The target is a coenzyme Q-binding protein COQ10 START domain-containing protein from unclassified Elusimicrobiota, or possibly one domain of it. Its site spans two helical stretches and the loops that follow them.

Target sequence: MLTVTRRILVSAPRDSVQLYLSDLQEIAKYEPKVDAIEVSGAEQGSSASVTGRFLGLPWRGTFRFEMTKDGGYRGVMVSGPLRRMECRMILRPVIGGTLVEHEEAYELPLLMRPLKSLMRRWLDATLDNELGFIKEGAEALNRRLHLQGLEA

Starting 67-residue minibinder: GESLLEQVIDSFPPSVRVIFDGRDITIKEAFEEAQRQGMSNSAFLLEAQKSNPEAVFEMLRKLLAAA

In silico complex, binder last:
Amino acid sequence: MLTVTRRILVSAPRDSVQLYLSDLQEIAKYEPKVDAIEVSGAEQGSSASVTGRFLGLPWRGTFRFEMTKDGGYRGVMVSGPLRRMECRMILRPVIGGTLVEHEEAYELPLLMRPLKSLMRRWLDATLDNELGFIKEGAEALNRRLHLQGLEA
Amino acid sequence: GESLLEQVIDSFPPSVRVIFDGRDITIKEAFEEAQRQGMSNSAFLLEAQKSNPEAVFEMLRKLLAAA
Repeated sequence: MLTVTRRILVSAPRDSVQLYLSDLQEIAKYEPKVDAIEVSGAEQGSSASVTGRFLGLPWRGTFRFEMTKDGGYRGVMVSGPLRRMECRMILRPVIGGTLVEHEEAYELPLLMRPLKSLMRRWLDATLDNELGFIKEGAEALNRRLHLQGLEA
Repeated sequence: GESLLEQVIDSFPPSVRVIFDGRDITIKEAFEEAQRQGMSNSAFLLEAQKSNPEAVFEMLRKLLAAA
């Protein structure tokens, strides 16, 4: 099991970060690694059909998501190219904003296990980049929500 | 002056509705009530999203595109 965890400080309240993350279909327009998301919504076990690219190769999968009390989510891949993949987004209020932690866990096929350290390095960079987009978007959304009189 | 969120909410027709305080009302009426209650804009949108996620997602798209 390969587990990668990255963190970023977002200068926005947790509720603003939660709002930004809750629109997965809208995030696909700004996220270069995700080509399409279609979300079908039962309150428990919401499903998303995701297409994207991994090292330039197209892939697709379906995920079951649960919102967590911290305003983040937990996802499990139900079908896709790997035997097991899980993800978490954790939001913690801190001084100065929200600490956003993103964790992804992968069960690698036997033939890919010798590449574990290289894959970890790639995932570290990939998750940092994704968190950077989340930071920019959530901070921009937060500014839109709180600017009054300045746009008149 | 009117905030960007207020401008976007005012652009929605009265057919766009949410459940707010157990009542089925327009999103504009819900926003006005949320302001009267002192609710933050982000808390209001999270609450509105529970009953009308499509309207909130369109609103977020407009807010981010206005930059």

One side of the site runs from target Asp15 to Glu26, with Leu19 among polar and acidic neighbours. The other runs from Leu141 to Leu150 and includes Arg144 and Leu145. The binder meets them mainly with helices 3 and 4. All structures and outcomes here are computed, and none has been measured. Each round makes one mutation in the parent, the best design so far.

Binding after V56F is predicted to be weaker. Binder Val56, in helix 4, only grazes target Leu19, and with phenylalanine there the complex has no reliable predicted arrangement. The light contact may leave too little room for a ring.

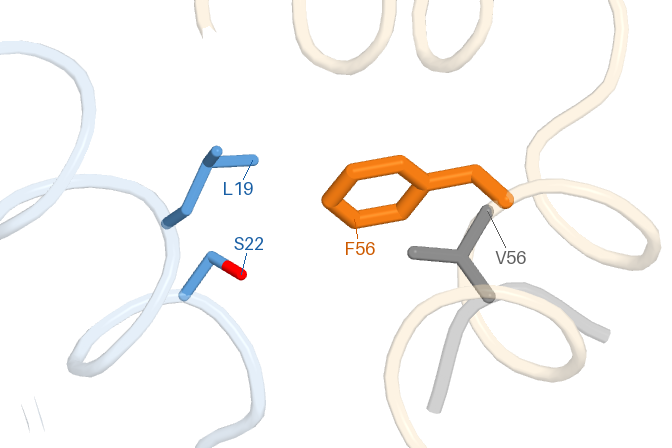
V56F beside target Leu19 and Ser22, with the old side chain gray, the new one orange and target residues blue. These views use one predicted model apiece and draw its polar contacts as dashes; the text goes by what most predictions agree on, which may be fewer bonds.

If L45V were made, binding would probably be compromised. The parent's Leu45, in helix 3, rests against target Leu19, while the variant cannot be placed with confidence. Valine is shorter and less suited to a helix, so it may fail to sustain that hydrophobic contact.

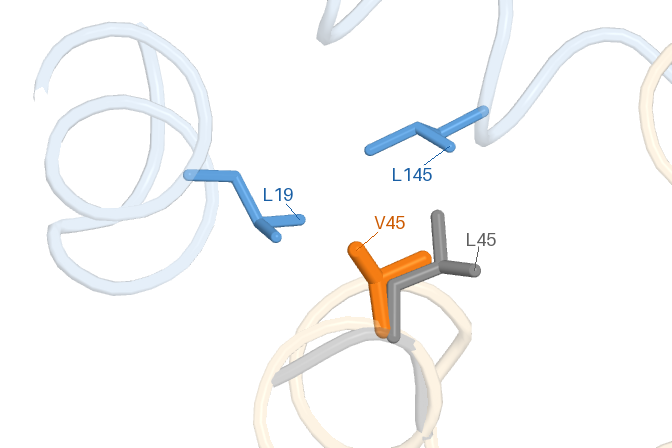
L45V laid onto the parent's pose, with target Leu19 and Leu145.

Introducing L46N is expected to lower binding sharply. Binder Leu46, also in helix 3, lies across target Asp15, Gln18 and Leu19, and no dependable pose emerges with asparagine. A small polar amide is probably a poor cover for Leu19 and the carbon portions of its neighbours.

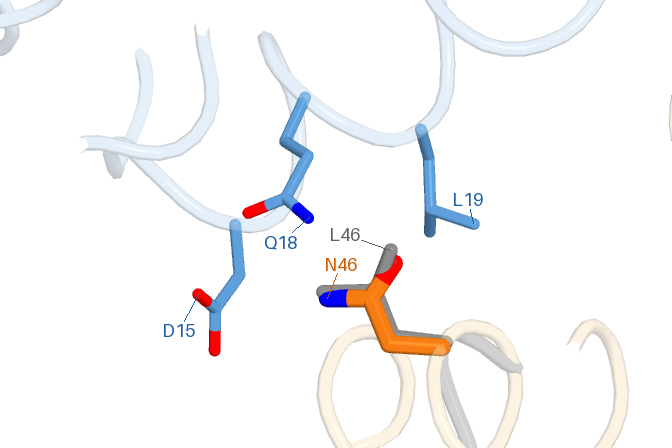
L46N overlaid on the parent's pose, with target Asp15, Gln18 and Leu19.

The predicted outcome of L45Y for engagement of the target is a large loss. Tyrosine replaces the binder leucine that meets target Leu19, and the docking becomes uncertain. Its rigid ring may crowd the interface, and its hydroxyl would be costly to bury without a partner.

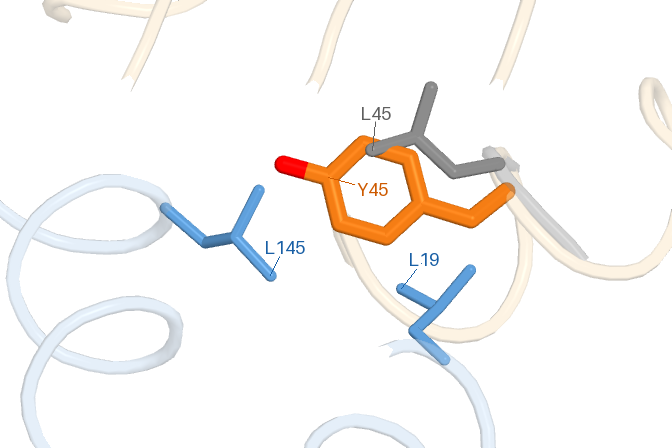
L45Y on the parent's pose, near target Leu19 and Leu145.

Following L45F, the target is predicted to be bound worse than by the parent. Leucine's packing on target Leu19 again gives way to an unresolved complex. The loss is milder than with tyrosine, consistent with an extra penalty for the hydroxyl. Since smaller and larger replacements both lose, binder position 45 appears to select for shape as well as hydrophobicity.

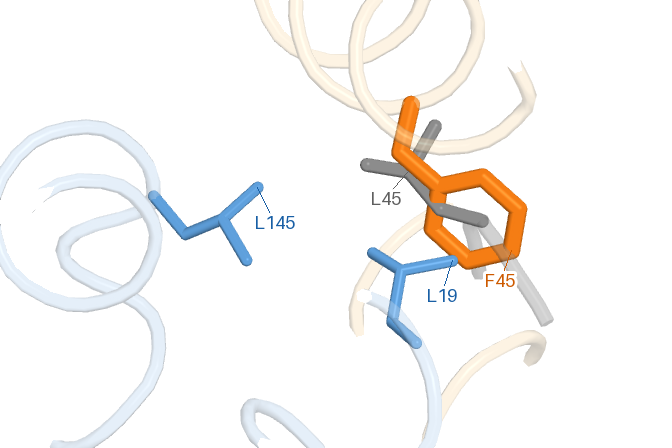
L45F with target Leu19 and Leu145.

Carrying S42K, the binder forms a weaker modelled interaction than the parent does. Binder Ser42, in helix 3, sits against target Asp15. Lysine could in principle pair with that acid, but the variant yields no trustworthy pose, so its length may outweigh any benefit from its charge.

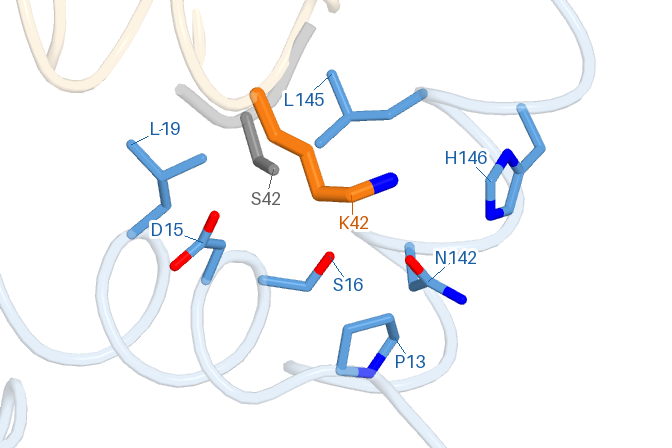
S42K among target residues including Asp15, Ser16, Leu19 and Leu145.

Predicted binding after L63A is far weaker. Binder Leu63, in helix 4, leans on target Arg144 and hydrogen-bonds to it through the backbone. Alanine has the same backbone groups, yet the binder no longer docks convincingly, which suggests that leucine's side-chain packing matters.

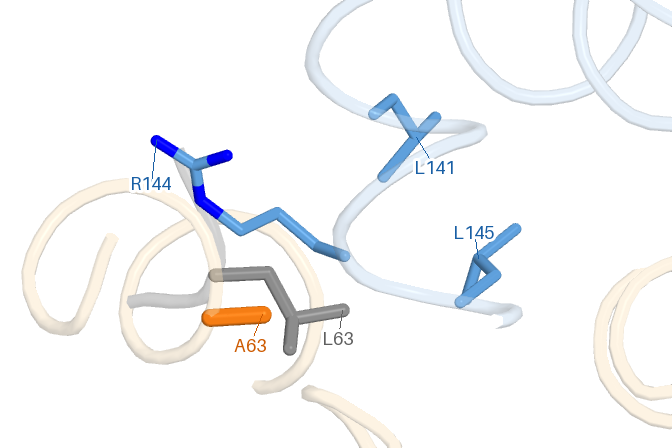
L63A laid onto the parent's pose, with target Leu141, Arg144 and Leu145.

If G1Y were made, binding is predicted to suffer badly. Gly1, at the binder's N-terminus, only brushes target Gly149, and the tyrosine variant has no clear placement. So faint a contact does not explain so large a loss, though glycine's small size or flexibility may matter.

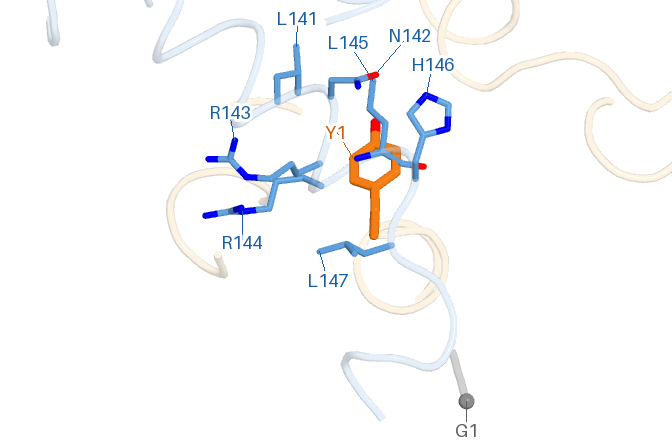
G1Y on the parent's pose, with target Leu141 through Leu147.

Introducing L46D is expected to reduce binding greatly. The binder gives up leucine's packing against target Asp15, Gln18 and Leu19, and no reliable complex takes its place. Repulsion from Asp15 may contribute, but neutral asparagine also fares badly, making lost hydrophobic cover the likelier common cause. The starting design is still the parent.

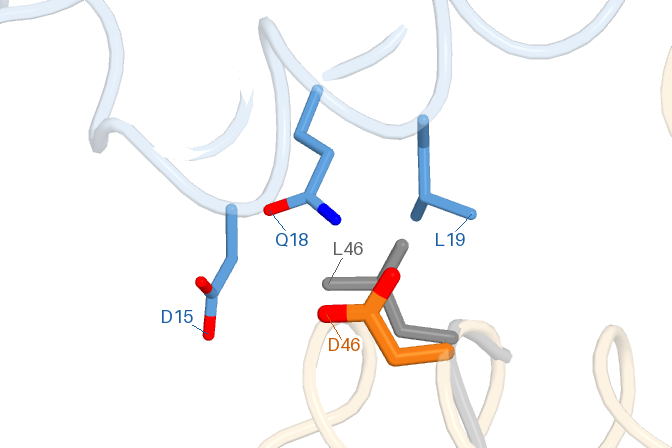
L46D overlaid on the parent's pose, with target Asp15, Gln18 and Leu19.

The computed outcome of F57R for engagement of the target is a large improvement. Binder Phe57, in helix 4, lies against target Ser22 and Asp23, a polar setting for an aromatic ring. Arginine still packs against Asp23 and adds a salt bridge to it, a charge match that plausibly drives the gain. Elsewhere, binder Leu4 picks up a backbone-to-backbone hydrogen bond with target Leu147. F57R is carried forward.

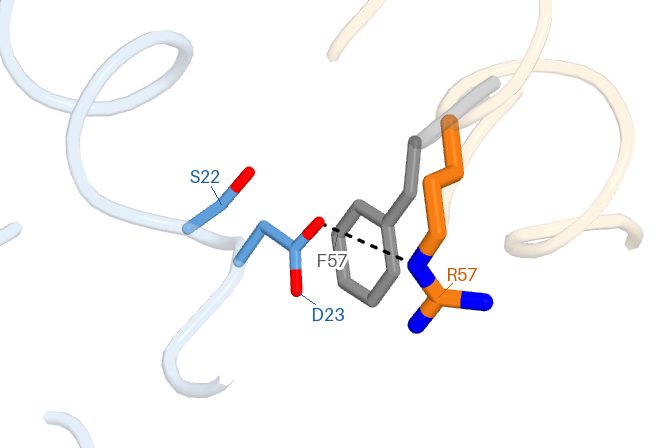
F57R with target Ser22 and Asp23.

Following S42A, the target is predicted to be bound better than by the new parent. Binder Ser42 touches target Asp15 and Ser16 in that parent, and alanine keeps the Asp15 contact. No added contact explains the gain. Alanine may help by favoring helix 3 and sparing a hydroxyl from burial while, unlike lysine, staying small. S42A joins F57R in the parent.

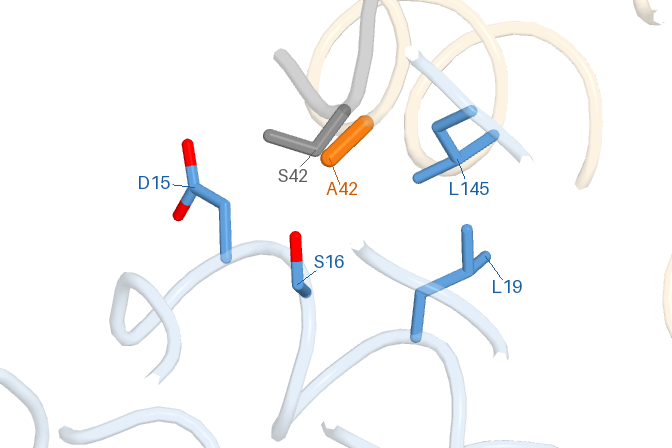
S42A with target Asp15, Ser16, Leu19 and Leu145.

Carrying Q49S, the binder is expected to hold the target more weakly than the parent does. Binder Gln49 reaches from helix 3 to hydrogen-bond with target Ser22, whereas serine, probably too short, makes no lasting contact. Binder Ala42 gains packing on target Ser16, but binder Ser3 and Leu64 lose theirs on target Gln148 and Ala140, respectively. Gln49 stays.

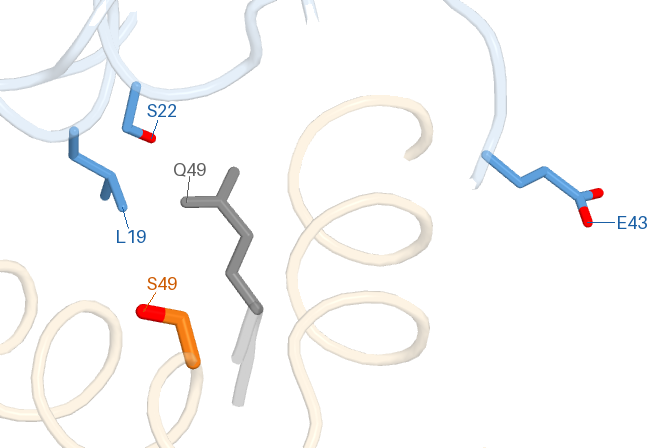
Q49S with target Leu19, Ser22 and Glu43.

Binding after L46R is computed to be far weaker. Like leucine, the binder's arginine packs against target Gln18 and Leu19, and it adds a hydrogen bond to Gln18 and trades packing on Asp15 for a salt bridge. These contacts look favorable and do not explain the loss. Taken with asparagine and aspartate, the result suggests that pulling a polar group out of water here costs more than new bonds repay.

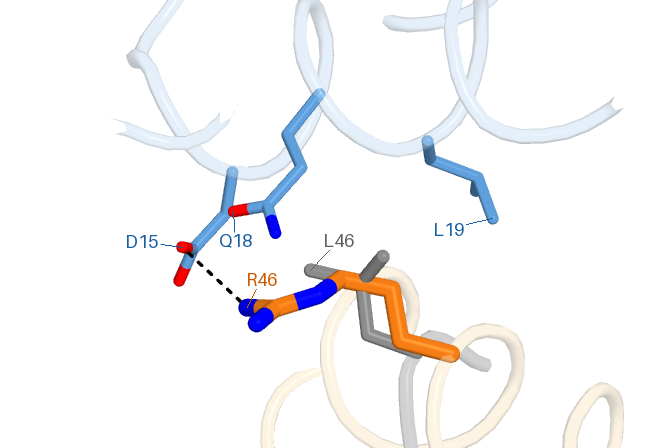
L46R with target Asp15, Gln18 and Leu19.

If A66V were made, predicted binding would be essentially untouched. Binder Ala66, at the end of helix 4, makes a backbone hydrogen bond to target Arg144, which valine only skims. That bond seems to contribute little, and the parent keeps alanine.

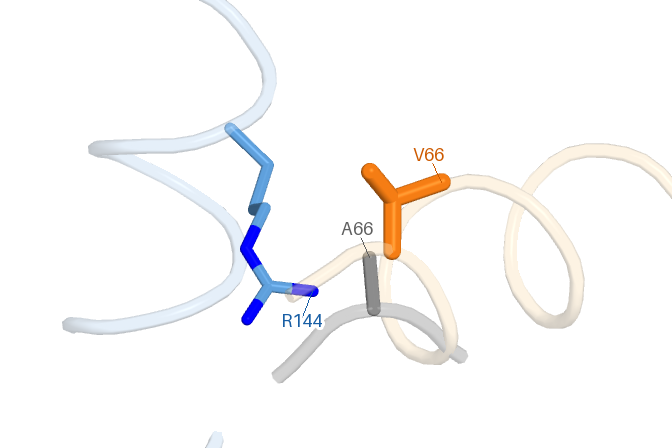
A66V with target Arg144.

Introducing R57Q is predicted to lower binding. The binder's glutamine still rests against target Asp23 but, being neutral, cannot form the salt bridge. This supports the inference that charge, beyond polarity alone, makes arginine useful here. Arg57 is retained.

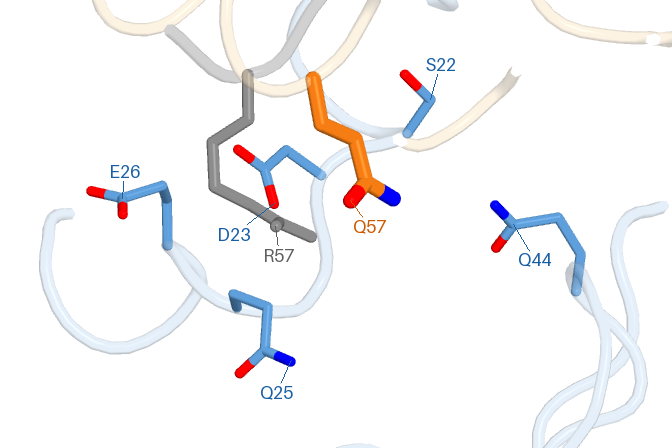
R57Q with target Ser22, Asp23, Gln25, Glu26 and Gln44.

The modelled outcome of E54Q is little or no change in engagement. Neither glutamate nor glutamine at this helix 4 position keeps in contact with the target, which probably explains why removing the charge hardly matters. The parent is unchanged.

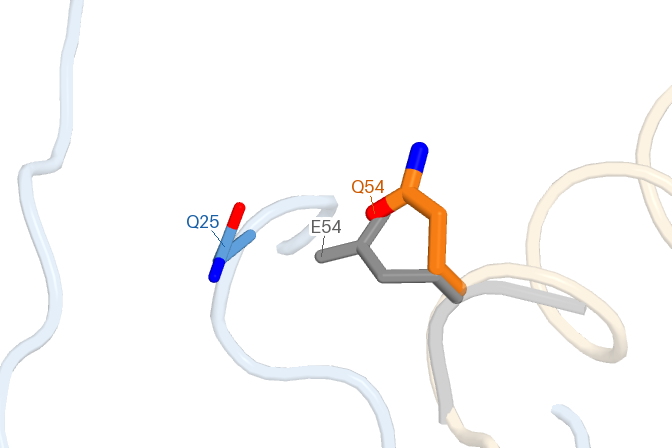
E54Q with target Gln25.

Following L64E, the target is expected to be bound better than by the parent. Binder Leu64, in helix 4, packs against target Tyr20, Ala140 and Leu141, while glutamate lies along target Arg144 instead. Their opposite charges may help, although no salt bridge is modelled. Binder Leu4 and Gln7 also gain packing on target Gly149, and Gln7 hydrogen-bonds to the backbone of target Leu150. In exchange, binder Ser3, Leu4 and Arg57 lose packing on target Gln148, Arg144 and Asp23, respectively, though the Arg57 salt bridge survives. The benefit may partly reflect this wider rearrangement. L64E is kept.

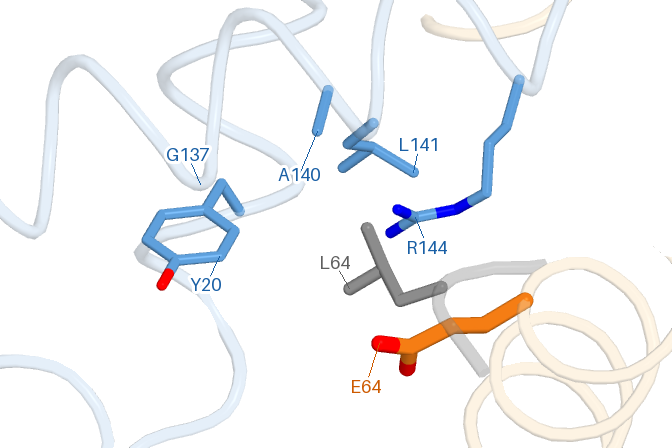
L64E with target Tyr20, Gly137, Ala140, Leu141 and Arg144.

The best design overall combines S42A, F57R and L64E. It is predicted to bind far better than the start, with a confidently modelled interface.

Final sequence: GESLLEQVIDSFPPSVRVIFDGRDITIKEAFEEAQRQGMSNAAFLLEAQKSNPEAVREMLRKLEAAA

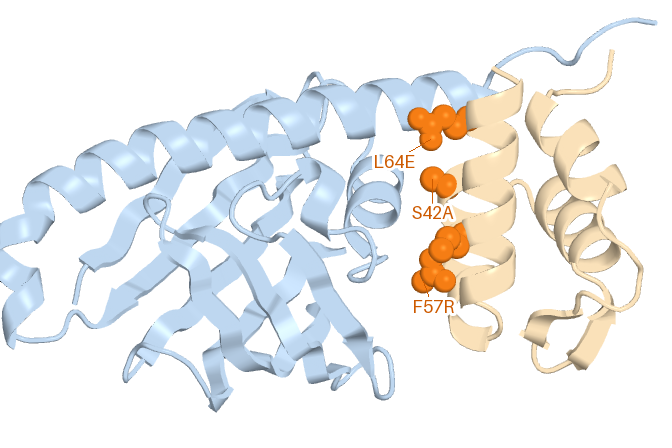
The final complex, with the target pale blue, the binder pale orange and the side chains changed by S42A, F57R and L64E as orange spheres.

The predictions favor a binder with leucines at the centre of its interface. Binder Leu45 and Leu46 cover target Leu19, as does the untested Leu60, and binder Leu63 packs against target Arg144 and Leu145. Around them, the preference is for a small alanine at 42, a glutamine at 49 long enough to reach target Ser22, a positive arginine at 57 facing target Asp23, and glutamate over leucine at 64 beside target Arg144. Binder Asn41 bonds to the backbone of target Leu145, and the binder's N-terminal segment follows target Leu147 to Leu150 through backbone hydrogen bonds, though of these binder residues only Gly1 is tested.

The mutations tried at binder positions 54 and 66 make little predicted difference. The models argue against polar or charged side chains at 46, even one that forms a salt bridge, and against valine or aromatic rings at 45. They also disfavor bulky replacements at 1, 42 and 56, and shortening the side chains at 49 and 63.